# Side-chain substitutions in a minibinder against profilin

This site on profilin, an actin-binding protein, here from Neopterygii, poses a problem of mixed chemistry. An exposed phenylalanine and leucine lie among arginines, a lysine, aspartates and a pair of glycines. A binder has to cover the greasy parts without leaving charged or polar groups cut off from water and short of a partner.

The target sequence is: MSWDSYIDSLMAEGDVEDAAIVGCESGQESVWAASKGGLFATITQAETRALVSKDRSGLFAGGCTIAGMKCTVLRDALNSDGQNTMDIRTKASDKMPDTYCICVGKSHKGLVFLRGRKDTHGGKLNSKIFPIIEHLRKSGY

The starting design, a helical minibinder of 65 residues, is: QELFEEGKLTEEEFFYYYRLFLEEMKRGNRERAREILDSIPDEELEKIEKHPELALEMTEEVERQ

In silico complex, binder last:
């Protein structure tokens, strides 16, 4: 299954408005695939490095930035075997008054990002991302 | 019943519901976790940022179960 096929699958049900698969190995951070027309194609190396950093307390304290959106970390199980997910919510701003849920999943070599449409619950995103991450890990990715 | 409409949460009340959220996510009960999280106003989420070590410790404790 190609990287673009994973994106198509994640986008298929209409609740997901933006998706990306991003390499997270040190020195090789880059977007492997992303949904067309979304912001996740712009996820930076610095944003990726912050999410996989060892300083997990700093992520709770200062939040994170994803594709330029400032976010609060709600739950961090990214490095927890059998989970490997983070649940995140964007912060309201004058330019973006609505908040959105983001779920991030970690495979061996990459991060999968999902952002729901307004009112899509992070638990639904987590349900979609979890089996993808398990499949990638079993495939060595 | 809407848990948050009648007033602000104390920090103790917030972290009580936060722990329930973490536990339901760990159990795979993502729909129930949705109900808990959706009832928390966005302004209350600053309590996580005010107490990052507590949030981390609670998450780690729940994930060890």
């Amino acid at each position: 299954m190609s990287w673009d096929s994973y994106i198509d699958s994640l986008m298929a049900e209409g609740d997901v408005e933006d998706a990306a698969i991003v390499g997270c190995e040190s020195g090789q951070e880059s977007v492997w695939a992303a949904s067309k027309g979304g912001l996740f194609a712009t996820i930076t190396q610095a944003e990726t490095r912050a999410l996989v950093s060892k300083d997990r307390s700093g992520l709770f304290a200062g939040g994170c930035t994803i594709a330029g959106m400032k976010c609060t970390v709600l739950r961090d199980a990214l490095n927890s075997d059998g989970q490997n997910t983070m649940d995140i919510r964007t912060k309201a701003s004058d330019k973006m008054p609505d908040t959105y849920c983001i779920c991030v999943g970690k495979s061996h070599k990459g991060l999968v990002f999902l952002r729901g449409r307004k009112d899509t619950h992070g638990g639904k995103l987590n349900s979609k991302i979890f089996p993808i991450i398990e499949h990638l890990r079993k495939s060595g990715y | 019943q809407e848990l948050f409409e009648e007033g602000k949460l104390t920090e103790e009340e917030f972290f009580y519901y936060y722990r329930l959220f973490l536990e339901e996510m760990k159990r795979g009960n993502r729909e129930r976790a949705r109900e808990i999280l959706d009832s928390i106003p966005d302004e209350e989420l600053e309590k996580i940022e005010k107490h990052p070590e507590l949030a981390l410790e609670m998450t780690e404790e729940v994930e060890r179960q």

Nothing here is measured in a lab: both the structures and the effects of the substitutions are computed predictions. Each design is built from, and compared with, the best one so far, called the parent. All substitutions are in the binder, and profilin's residues are labelled as the target's.

## Design 1: P52V and E63N

With P52V and E63N, the modelled interface deteriorates sharply. In the parent's fifth helix, P52 rests against target F60 and A61, while E63 forms a salt bridge with target R75 and a hydrogen bond with target S80. Valine changes the shape of one contact and asparagine removes the charge from the other. The variant has no reliable placement, and either change could be responsible.

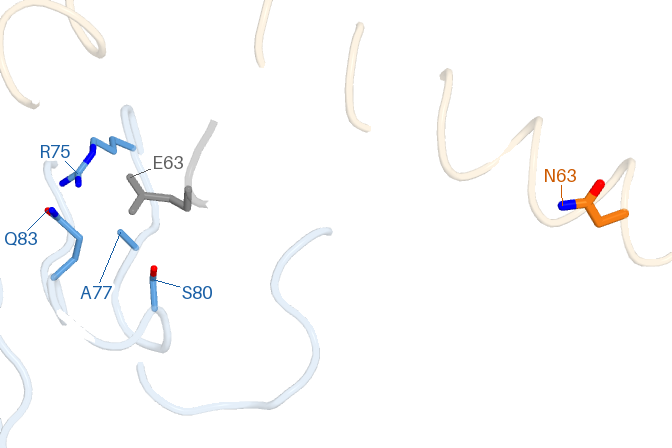
E63N overlaid on the parent's pose, with the old side chain gray, the new one orange and target R75, A77, S80 and Q83 blue. In every panel, a dashed line is a polar contact in that particular model; only those that persist from model to model count as bonds in the text.

## Design 2: F21W and L56D

Combining F21W with L56D makes the modelled interface much worse, leaving its geometry uncertain. The parent's F21, in helix 2, lies against target L74 and R75, and L56, in helix 5, covers target S57 and F60. Tryptophan may be too bulky, or aspartate too costly to bury beside an aromatic ring.

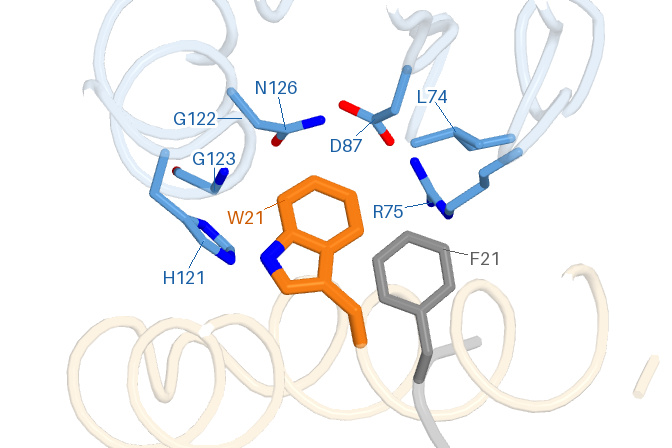
F21W overlaid on the parent's pose, near target L74, R75, D87 and N126.

## Design 3: P52E

P52E alone causes a large deterioration in the modelled interface, and no dependable pose emerges. Proline offers target F60 and A61 a compact, nonpolar ring. A flexible, charged glutamate is probably a poor match for that surface.

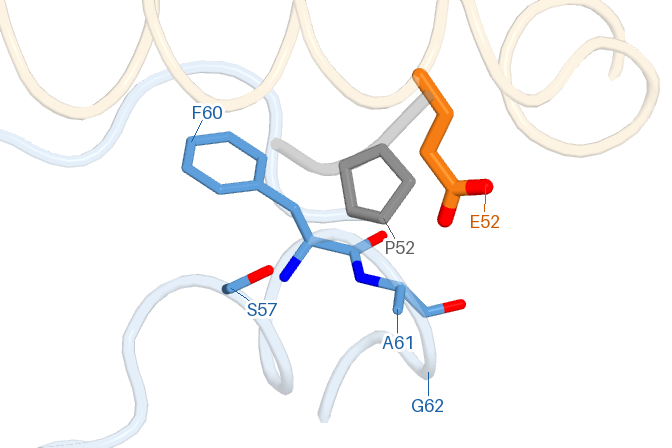
P52E placed on the parent's pose beside target S57, F60 and A61.

## Design 4: E49Q and A55L

The modelled interface deteriorates badly with E49Q and A55L. In the parent, E49 reaches from helix 4 to pair with target K91, and A55 in helix 5 sits against target F60. Glutamine gives up the charge and leucine may overfill a tight space, but neither is tested alone and the variant's placement is unclear.

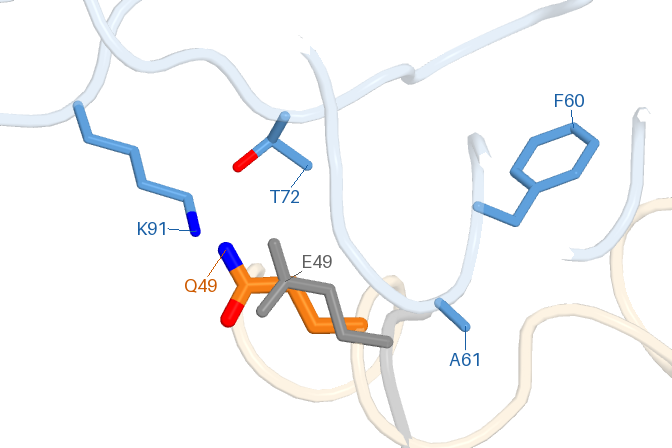
E49Q on the parent's pose, with target F60, A61, T72 and K91.

## Design 5: E53L

E53L leaves the modelled interface far worse, with no trustworthy pose. The parent's E53, in helix 5, only grazes target S57, so the contacts do not explain this result.

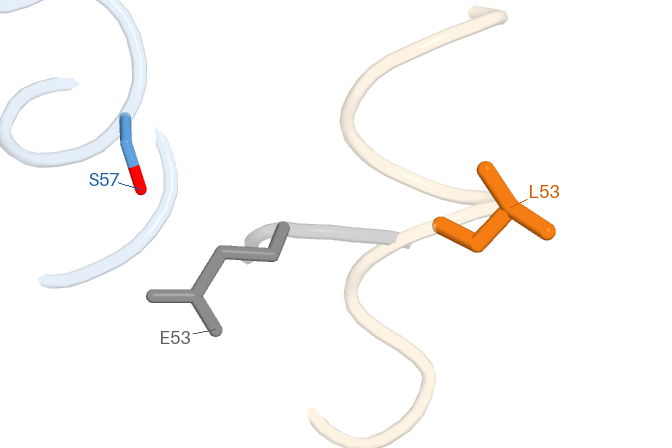
E53L overlaid on the parent's pose next to target S57.

## Design 6: E35Q and E63G

Together, E35Q and E63G bring a steep deterioration, and the modelled binder has no settled position. E35, in helix 3, makes no consistent target contact, whereas E63 engages target R75, A77 and S80. Glycine removes that side chain and tends to destabilize helices, making it the likelier, though unproven, cause.

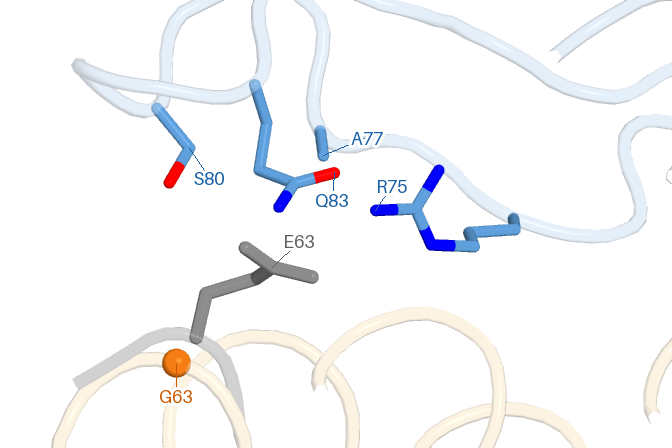
E63G on the parent's pose, facing target R75, A77, S80 and Q83.

## Design 7: F21H and L22R

With F21H and L22R, the modelled interface deteriorates severely and cannot be placed reliably. Both original helix 2 residues give target R75 a nonpolar surface to lie against. The replacements are more polar, and the new arginine may also repel the target's.

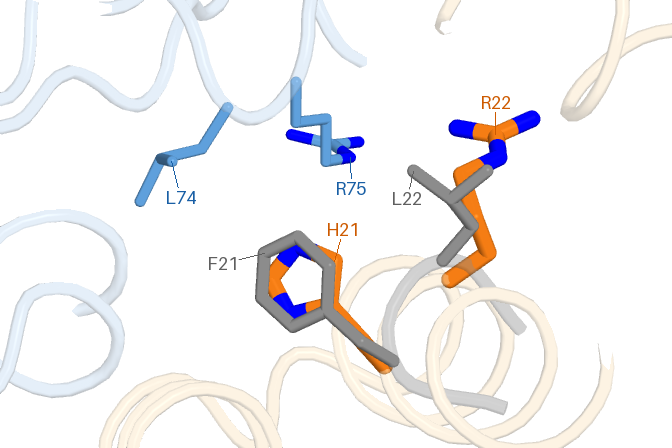
F21H and L22R overlaid on the parent's pose at target L74 and R75.

## Design 8: L45A

L45A makes the modelled interface much worse. From helix 4, leucine spans target L74 and R89. Alanine probably leaves a gap between them, although the variant gives no dependable structure in which to check.

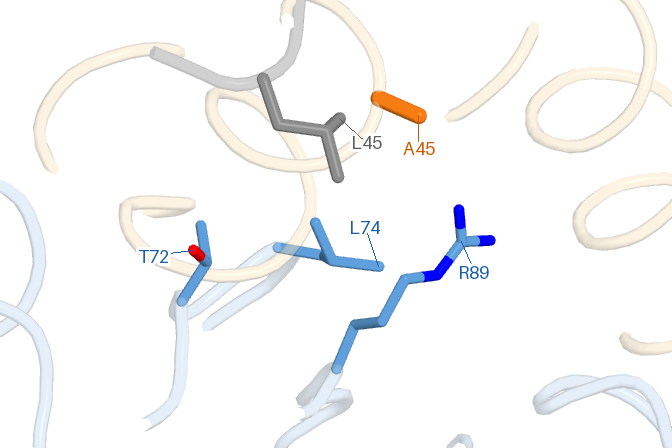
L45A placed on the parent's pose among target T72, L74 and R89.

## Design 9: L22V

The modelled interface deteriorates greatly with L22V, and the pose becomes uncertain. The parent's L22 leans on target R75. Valine is also nonpolar, but it is shorter and less comfortable in a helix, and either difference could matter.

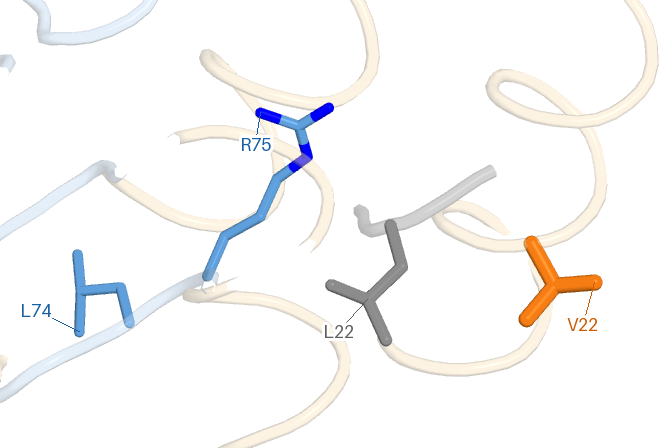
L22V on the parent's pose beside target L74 and R75.

## Design 10: E49D

E49D produces a large deterioration, with no convincing modelled complex. Aspartate keeps the charge that pairs with target K91 but is one methylene shorter. Reach therefore seems to matter, whether for that salt bridge or for the contact with target A61.

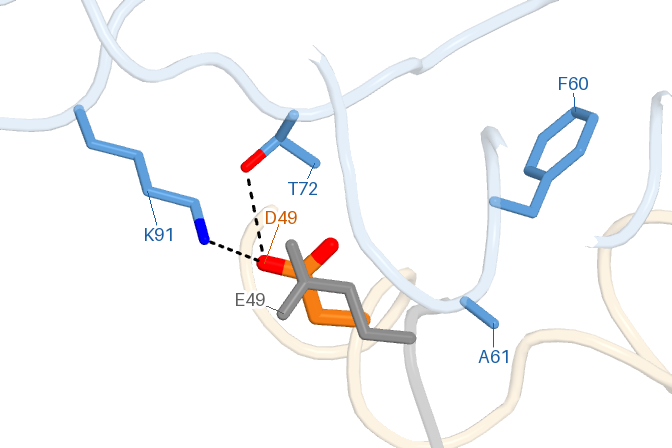
E49D with target F60, A61, T72 and K91.

## Design 11: D42M

With D42M, the modelled interface improves. The parent's D42, in helix 4, forms a salt bridge with target R89 and a hydrogen bond with target T99. Methionine gives up both and lies against target R89 instead. Arginine has a hydrocarbon stem as well as a charged tip, which may be why a flexible nonpolar partner suits it here. This design becomes the parent.

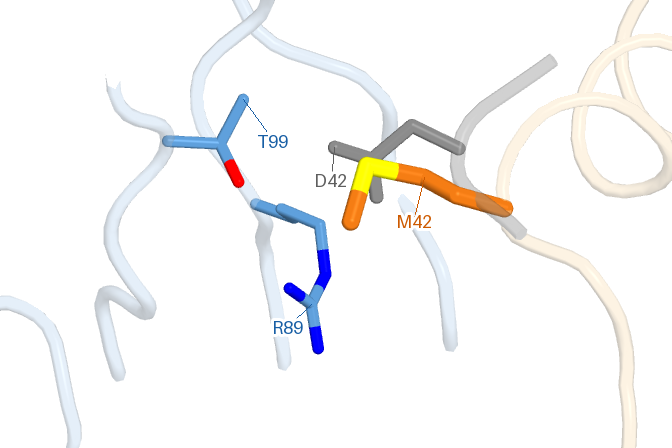
D42M beside target R89 and T99.

## Design 12: R34Y

R34Y improves the modelled interface. Arginine at this helix 3 position touches target H121, whereas tyrosine settles over target G122 and G123. Glycines leave the backbone accessible, so a flat ring can plausibly sit close, and removing a positive charge near the target's arginines may also help. The parent now carries R34Y and D42M.

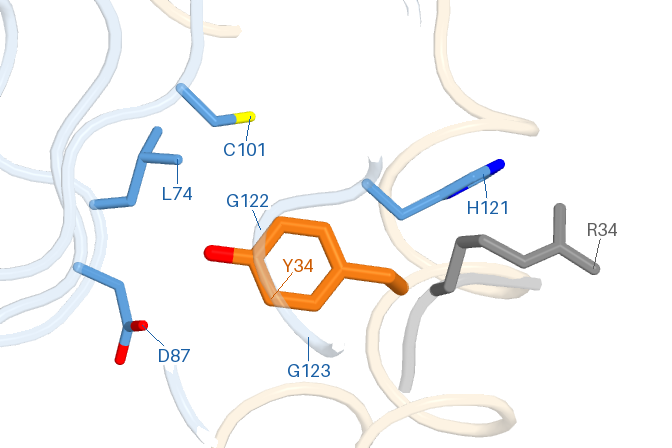
R34Y among target L74, D87, H121, G122 and G123.

## Design 13: F21M and M42D

The modelled interface improves with F21M and the reversion M42D. M21 keeps phenylalanine's contact with target R75, and D42 restores the salt bridge to target R89 and the hydrogen bond to target T99. Elsewhere, the binder's Y34 gains hydrogen bonds to target R75 and N126 and a contact with target D87. The binder's L22, M25 and R30 lose contacts with target R75, N126 and G123, respectively.

One reading is that a flexible M21 lets Y34 seat better. However, the two substitutions arrive together, and methionine beats aspartate at position 42 in design 11, so neither can take the credit. Both are carried forward, along with Y34.

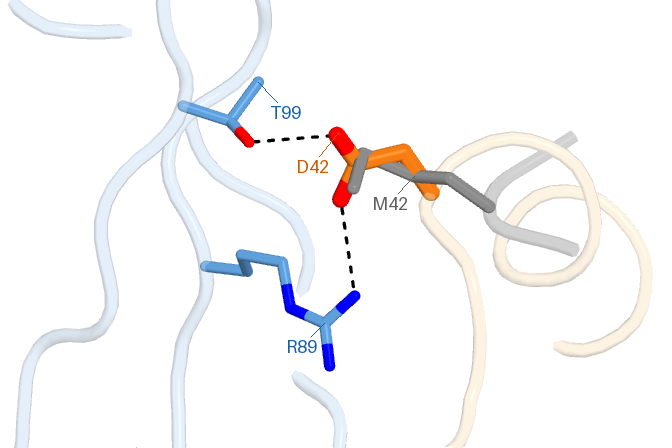
M42D beside target R89 and T99.

## Design 14: D42W and E63Y

D42W with E63Y makes the modelled interface deteriorate sharply. W42 still touches target R89 and T99, and Y63 touches target A77, S80 and Q83, but the parent's salt bridge and hydrogen bonds at these positions are gone. The binder also loses the hydrogen bond from its I40 backbone to target R89 and the contact between L45 and target T72, while L56 picks up target R56. Since methionine is accepted at position 42 in an earlier parent, ring bulk or the lost E63 bonds seem likelier causes than the lost D42 charge alone.

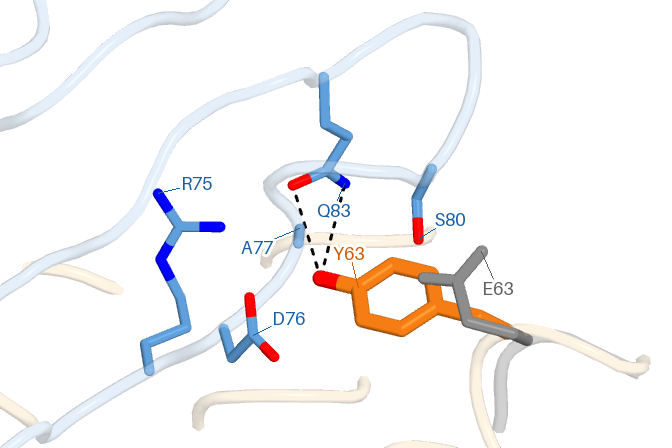
E63Y near target R75, A77, S80 and Q83.

## Design 15: I40M

I40M leaves the modelled interface essentially unchanged. This loop residue bonds to target R89 through its backbone, which methionine does too. The binder's L45 loses touch with target T72 at little apparent cost, and the parent keeps I40.

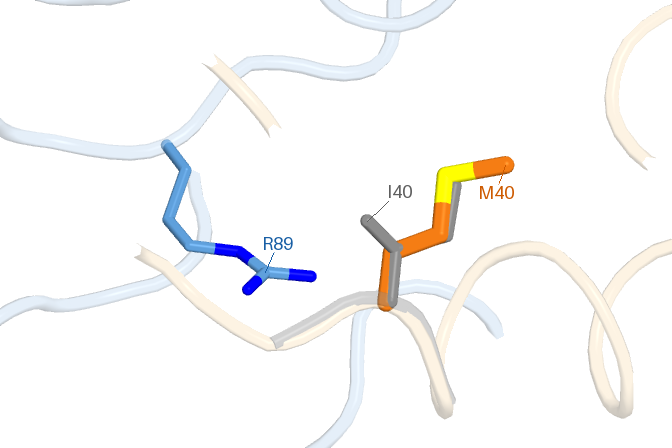
I40M next to target R89.

## Design 16: D38S

With D38S, the modelled interface becomes far worse. The parent's D38, in helix 3, rests against target H121 and hydrogen bonds to the backbone of target G122 and G123. A carboxylate is well suited to the free amide groups at the start of a helix, and serine is probably too short to stand in: it only brushes target H121.

The binder also loses the hydrogen bonds from Y34 to target R75 and from I40 to target R89, along with D42's packing against target T99. New contacts from its L22, R30 and E63 do not compensate, which suggests that D38 helps position its neighbours.

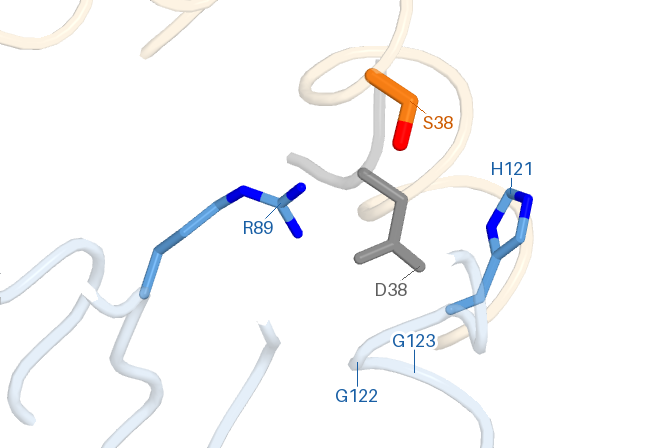
D38S with target R89, H121, G122 and G123.

## Design 17: D38L and P52L

Pairing D38L with P52L causes a severe deterioration, leaving no reliable modelled interface. A leucine side chain at 38 cannot hydrogen bond to the target's glycines, and one at 52 may crowd target F60 and A61. Their shares of the damage cannot be separated.

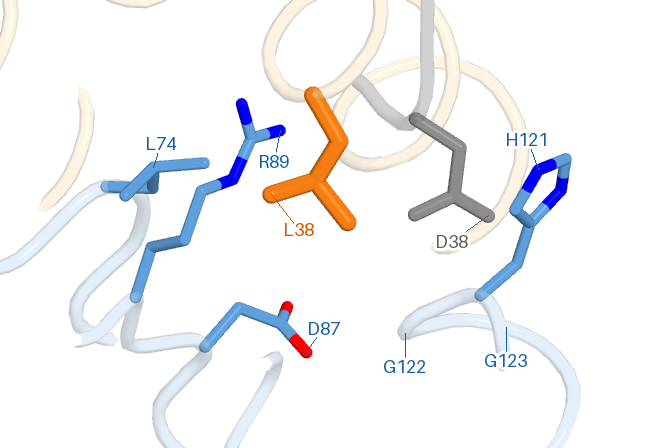
D38L overlaid on the parent's pose near target R89, H121, G122 and G123.

## Design 18: D38Q and I48E

The modelled interface deteriorates heavily with D38Q and I48E, and the binder's position is unresolved. Glutamine is longer than aspartate and offers the target's glycines no charge. Glutamate puts a charge where I48, in helix 4, covers target F60. Either could account for the result.

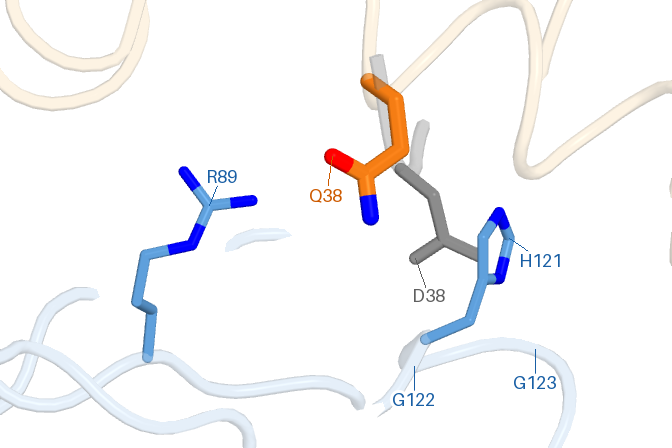
D38Q with target R89, H121, G122 and G123.

## The best design overall

Design 13 ranks highest. It differs from the start only by F21M and R34Y, yet its modelled interface is far better and is predicted with confidence.

Its sequence is: QELFEEGKLTEEEFFYYYRLMLEEMKRGNRERAYEILDSIPDEELEKIEKHPELALEMTEEVERQ

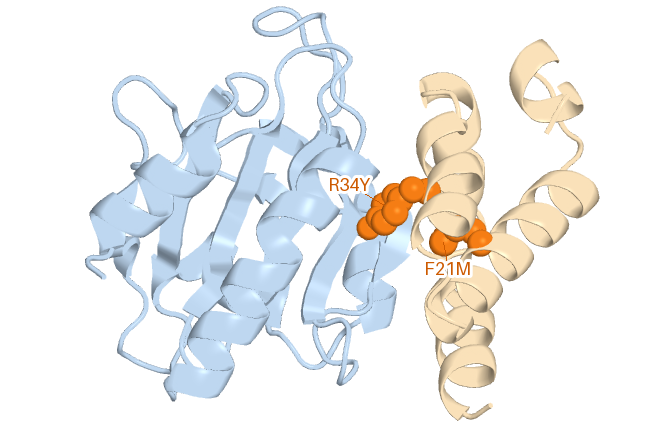
The whole final complex, with the target pale blue, the binder pale orange and the substituted M21 and Y34 side chains as orange spheres.

## What this target wants from a binder

The predictions favor a nonpolar core over target F60 and L74. The binder's I48, P52, A55 and L56 surround the phenylalanine, while L37 and L45 cover the leucine and Y18 bonds to its backbone. M21 and M25 offer flexible nonpolar surfaces to target R75.

At target G122 and G123, the favored pair is an aspartate at binder position 38, for the backbone hydrogen bonds, and a tyrosine at 34, which covers the glycines and bonds to target R75, D87 and N126. Glutamate at 49 has the reach for target K91, and glutamate at 63 bonds to target S80 and Q83, though it is never changed alone. Position 42 can meet target R89 with aspartate or methionine, and position 40, which works through its backbone, accepts isoleucine or methionine.

The predictions argue against shortening the binder's L22, D38, L45 or E49, against glutamate at 52 and, for unclear reasons, against leucine at 53. Paired substitutions also suggest, less firmly, avoiding acids at 48 and 56 and large aromatic rings at 42 and 63.